# Nanobody mutations against a PilZ domain-containing protein

The target was a PilZ domain-containing protein from Acidobacteriota, and the sequence used may represent one domain of it.

Target sequence: MKQKGALSCFFEKLSLKENMRMKIQVGEVVILVLQNPREKMLGVLQEISPAGIFLRGIELNYFDDLTNSIRKGEEYLPMQDYFFPMWRVEKLMRDEGSSETQSLAEQFFNRTGLEFKAL

Starting nanobody (VHH): QLQLQESGPGLVKPSETLSLTCTVSGGPVLTRGYYWGWIRQPPGKGLEWIGHIFSNGNTYYNPSLENRVTISVDTSKNQFSLKLSSVTAADTAVYYCARANVLRGRRLEDWLDYRGQGTLVTVSS

The site of interest joined two stretches of the target. One ran from helical S69–K72 into the loop G73–Y76, and the other from helical F109–T112 into loop residues G113 and L114, with A118 and L119 further along. Numbering is sequential along each chain and follows no antibody scheme.

All structures and changes in binding described here were computed, and none was measured. A script chose mutations in the binder's three recognition loops (CDRs), and each trial was compared with the best design so far, the incumbent.

## Trial 1: S55F

Binder S55, a small polar residue in CDR2, became a bulky phenylalanine. The starting design had no reliable placement on the target, so the serine's partners were unknown. Predicted affinity was lower. The mutant could not be placed reliably either, leaving no contacts to explain the loss.

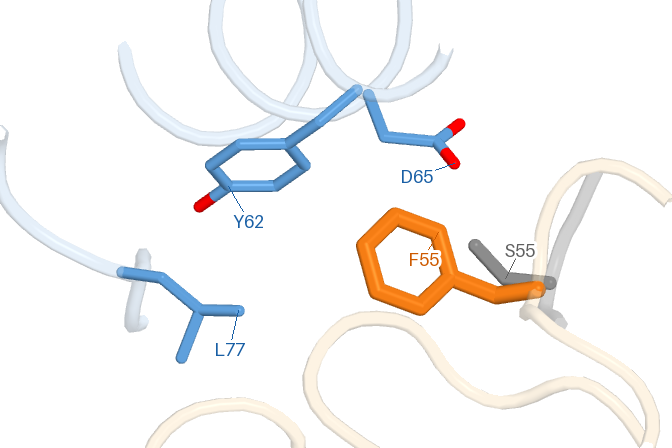
S55F near target Y62, D65 and L77, with the old binder laid onto the new pose, the old side chain gray, the new one orange and target residues blue. These views use one predicted model apiece and draw its polar contacts as dashes; the description keeps to bonds found in a majority of the models.

## Trial 2: R106K, R107L, L108Y

Three consecutive CDR3 residues, none with known partners, changed together, removing one positive charge and adding an aromatic ring. The combination had lower predicted affinity. Its pose was uncertain, and the loss could not be assigned to any one mutation.

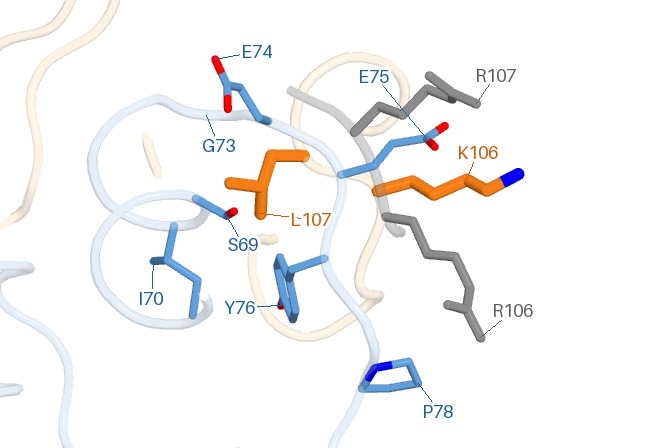
R106K and R107L with target S69, I70, G73–Y76 and P78.

## Trial 3: Y35L, F54Y, Y60W

CDR1 lost a ring at position 35, while CDR2 gained a hydroxyl at 54 and a larger ring at 60. What the original aromatics touched was unresolved. Predicted affinity came out lower, and no dependable binding arrangement emerged.

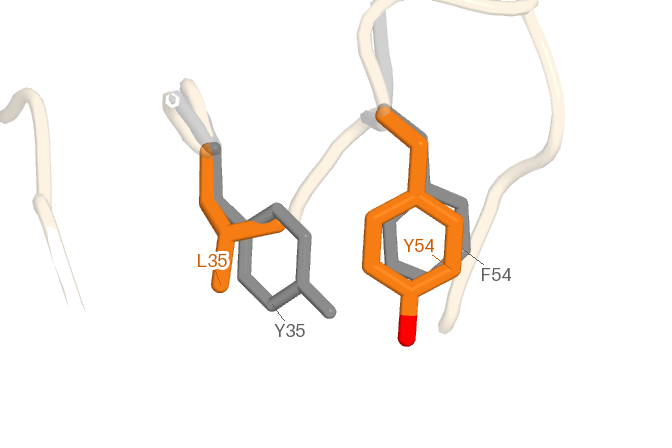
F54Y and Y35L, overlaid in the new pose, with no target residue close enough to draw.

## Trial 4: R106Y

Tyrosine replaced the charged R106 in CDR3, whose contacts were undefined. This gave lower predicted affinity, with no trustworthy structure to show why.

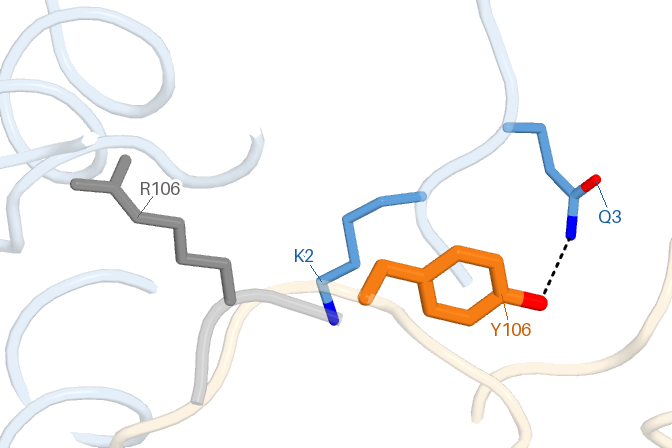
R106Y, overlaid in the new pose, near target K2 and Q3.

## Trial 5: R32H, G33L, N56Y

Histidine and leucine entered CDR1 and tyrosine entered CDR2, all at positions without established contacts. Predicted affinity was lower and the pose stayed doubtful. Replacing glycine can restrict a loop, but that effect was not isolated here.

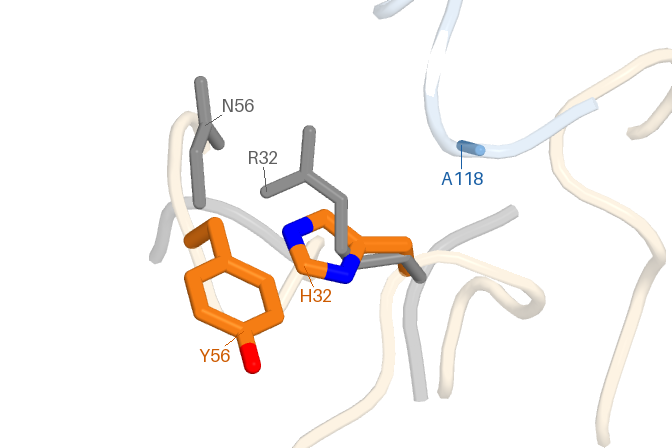
R32H and N56Y, overlaid in the new pose, with target A118.

## Trial 6: S55D

Binder S55, with no assigned partner, became a negatively charged aspartate. Like phenylalanine, it left predicted affinity lower and the placement unsettled. The two results suggested a preference for a small, neutral side chain at this CDR2 position.

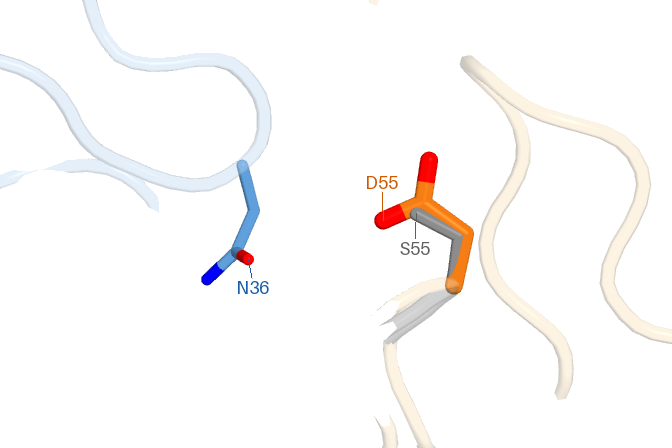
S55D, overlaid in the new pose, near target N36.

## Trial 7: Y60Q

In CDR2, a flexible glutamine replaced Y60, whose partners were undetermined. The mutant's predicted affinity was lower. Losing a flat packing surface may have mattered, although the pose was too uncertain to tell.

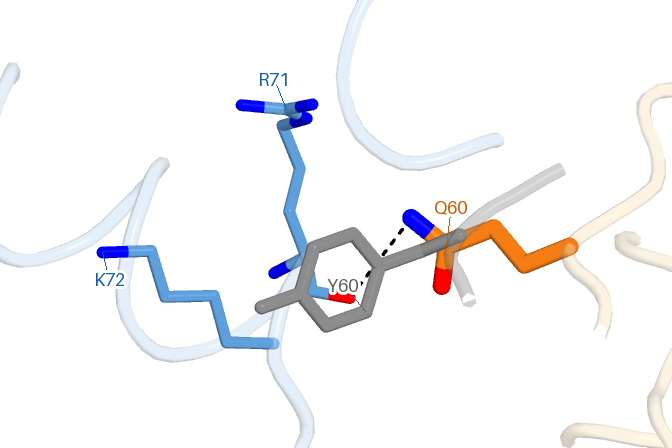
Y60Q beside target R71 and K72.

## Trial 8: R107S

Serine shortened and neutralized CDR3 position 107, where arginine had no known contact. Lower predicted affinity followed, and the modelled complex was too unreliable to explain it.

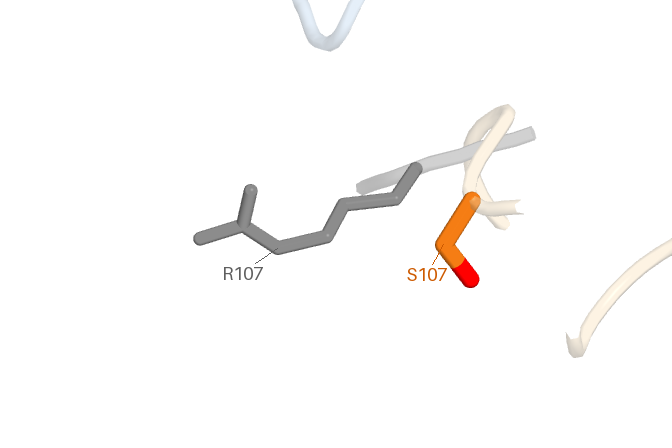
R107S, overlaid in the new pose, with no target residue in drawing range.

## Trial 9: R106E

This mutation reversed the charge of binder R106, still without a defined partner. Predicted affinity was lower, as it had been with tyrosine. Both removed a positive charge from CDR3, but neither yielded a pose firm enough to support an electrostatic explanation.

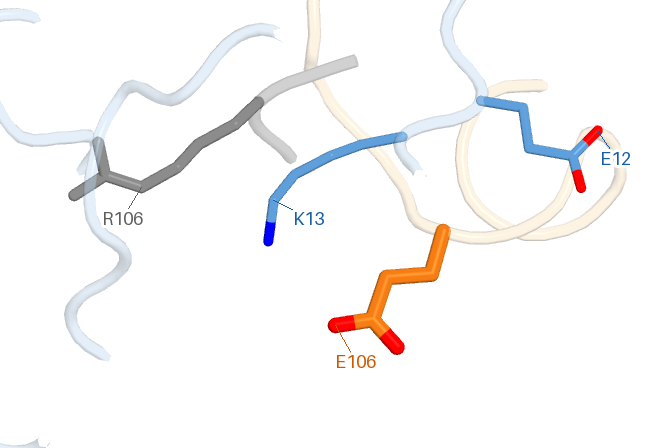
R106E, overlaid in the new pose, near target E12 and K13.

## Trial 10: Y34M

Flexible methionine took the place of aromatic Y34 in CDR1, whose contacts were unknown. The result was lower predicted affinity, again without an interpretable interface.

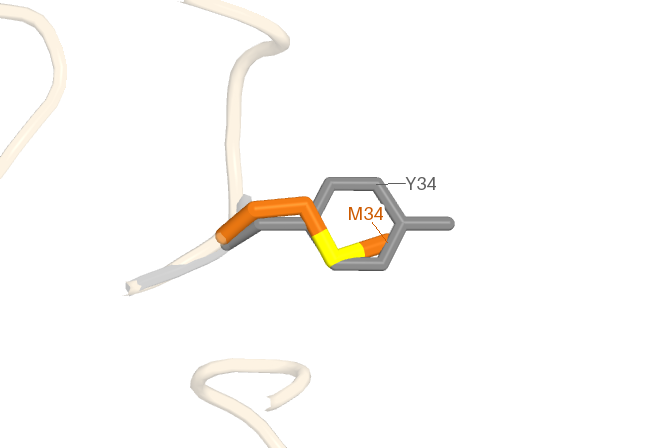
Y34M, overlaid in the new pose, with no target residue near enough to show.

## Trial 11: Y35H

The neighboring CDR1 tyrosine, also without assigned contacts, became histidine, a smaller and more polar ring. Predicted affinity ended up lower. The binder's position remained unclear, and so did the cause.

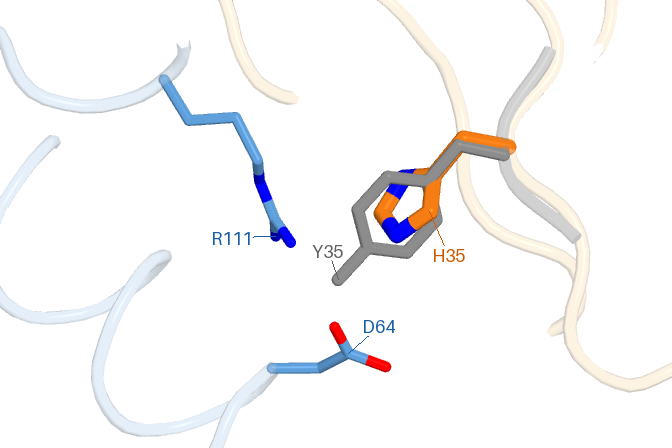
Y35H, overlaid in the new pose, near target D64 and R111.

## Trial 12: G33M, H52N, V102R

One residue changed in each loop, adding bulk to CDR1, an amide to CDR2 and a positive charge to CDR3. None of the originals had established partners. Together they gave lower predicted affinity and no credible pose, so the starting design was still the incumbent.

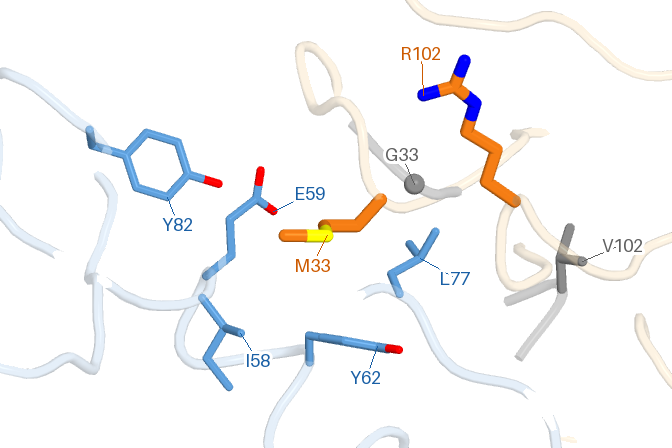
V102R and G33M, overlaid in the new pose, with target I58, E59, Y62, L77 and Y82.

## Trial 13: R32S, N58L, N101P

Again one residue changed in each loop, putting a small serine in CDR1, a hydrophobic leucine in CDR2 and a proline in CDR3. The old residues had no defined contacts. Predicted affinity was higher, and the triple mutant became the incumbent.

The binder now adopted a credible pose. Its S32 brushed target G113 and L114, its L58 rested against target R111, and its P101 made no consistent contact. Leucine may have suited the aliphatic stem of the target's arginine, serine may have relieved crowding, and proline may have stiffened CDR3. No variant separated these contributions.

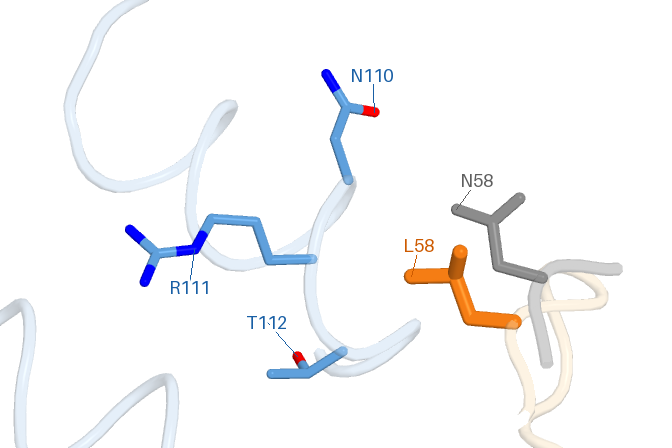
N58L beside target N110, R111 and T112.

## Trial 14: Y35T

Threonine replaced Y35 in CDR1, which in the incumbent hydrogen-bonded to the backbone of target I70 and lay against G73. Predicted affinity was far lower, and the pose was no longer reliable.

Threonine has a hydroxyl too, but probably lacked the reach to make that bond and the flat surface to cover the glycine. The earlier losses with histidine and, in combination, leucine were consistent with a need for tyrosine.

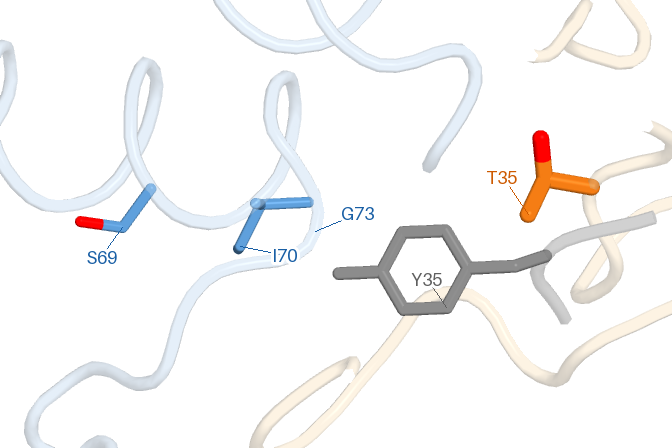
Y35T beside target S69, I70 and G73.

## Trial 15: F54L

Leucine replaced F54 in CDR2, whose ring sat against target R71 and T112. The change brought higher predicted affinity and was carried forward.

L54 kept the contact with target R71, while binder S32 gained a hydrogen bond to the backbone of target G113. A smaller hydrophobic side chain may have let CDR1 settle closer while preserving enough packing.

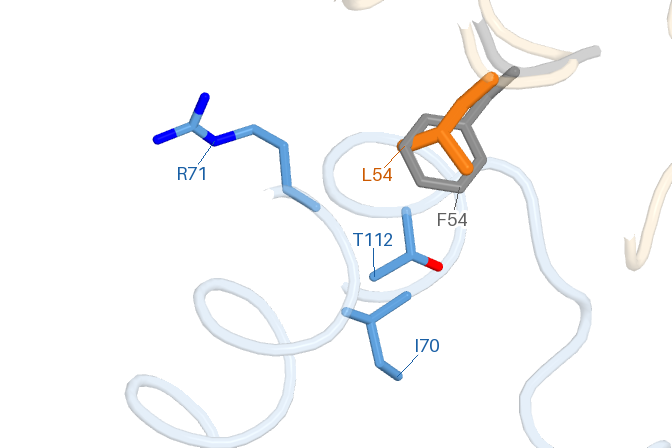
F54L beside target I70, R71 and T112.

## Trial 16: G33D

Aspartate was introduced at G33 in CDR1, which had only grazed target L114. Predicted affinity fell far lower, and the binder lost its defined placement.

A carboxylate would be poorly suited to a hydrophobic neighbor. Leucine and methionine here had also appeared in losing combinations, so limited space or a need for glycine's backbone freedom was a possible broader explanation.

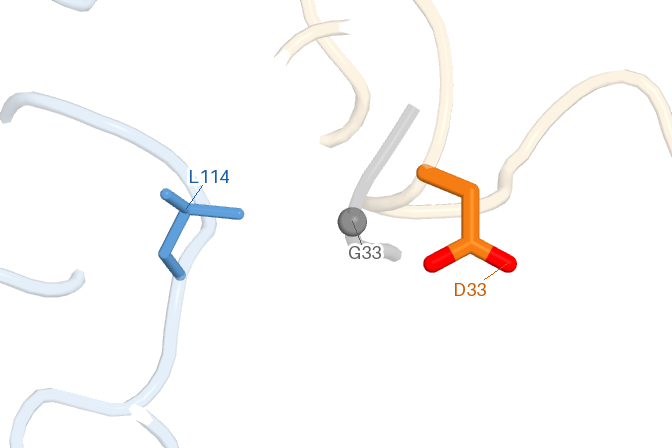
G33D beside target L114.

## Trial 17: L54A

Binder L54, in contact with target R71, was trimmed to alanine. This mutant had far lower predicted affinity and no dependable pose, so leucine stayed.

A methyl group was probably too short to maintain the packing. Leucine had now outperformed both a larger and a smaller side chain, suggesting that position 54 favored an intermediate size.

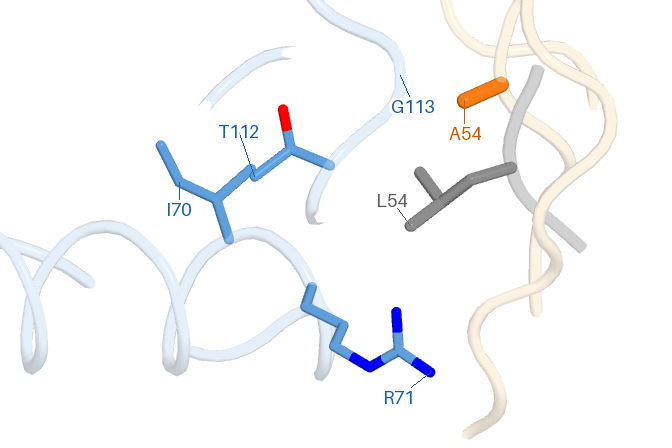
L54A with target I70, R71, T112 and G113.

## Trial 18: E109P

Proline replaced E109, a CDR3 glutamate with no persistent target contact. Predicted affinity was far higher, and the mutation was kept.

P109 made no lasting contact either, but the loop's other interactions shifted. Binder V102 gained packing against target I70, and binder L103 against target L119. Binder R106 lost its hydrogen bonds to the backbone of target K72 and G73, along with its packing against G73, while binder L108 formed a backbone-to-backbone hydrogen bond with that glycine. Proline likely favored a loop shape that brought hydrophobic residues together, although removing the charge may also have helped.

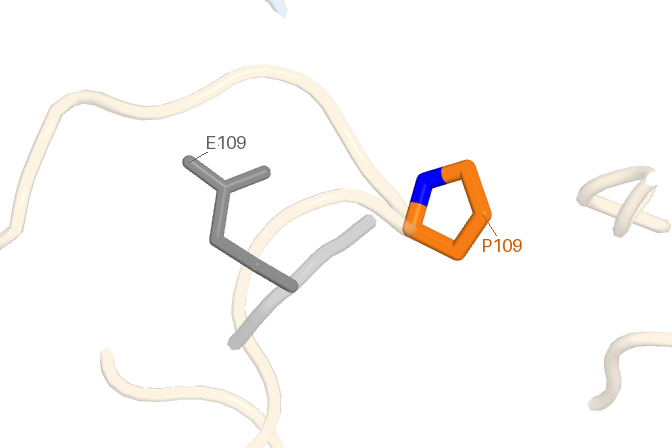
E109P, overlaid in the new pose, with no target residue close enough to draw.

## Final design: R32S, F54L, N58L, N101P, E109P

The best design came from trial 18 and retained the mutations of trials 13 and 15. Its predicted affinity was far higher than that of the start, and its modelled interface was moderately confident.

Final sequence: QLQLQESGPGLVKPSETLSLTCTVSGGPVLTSGYYWGWIRQPPGKGLEWIGHILSNGLTYYNPSLENRVTISVDTSKNQFSLKLSSVTAADTAVYYCARAPVLRGRRLPDWLDYRGQGTLVTVSS

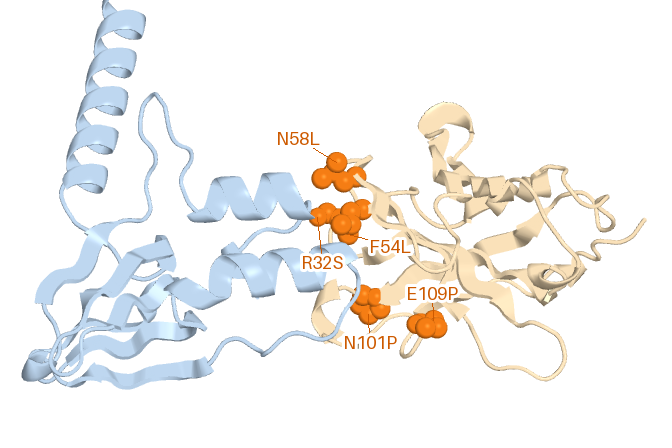
The whole final complex, with the target pale blue, the binder pale orange and side chains that differ from the start as orange spheres.

## What the predictions favored

The predictions favored polar side chains that could reach the target's backbone. Binder Y35 hydrogen-bonded to target I70, H52 to target R71, N56 to target N110, and the small S32 and S55 to target G113. CDR3 added bonds through its own backbone, from V102 to target Y76 and from L108 to target G73.

Aromatic and aliphatic packing surrounded these bonds. Binder Y35 covered target I70 and G73, while H52 and Y60 lay against target K72. Binder L58 met target R111, and L54 now rested on target T112. In CDR3, V102 contacted target I70 and L114, and L103 reached target L119. Several of these positions were never varied alone, so their preferences rested mainly on the final model.

The clearest preferences in the binder were tyrosine at 35, a medium-sized hydrophobic residue at 54, glycine at 33 and proline at 109, the last apparently for loop shape. The predictions weighed most heavily against shortening Y35, cutting position 54 down to alanine and placing an acid at position 33 beside target L114.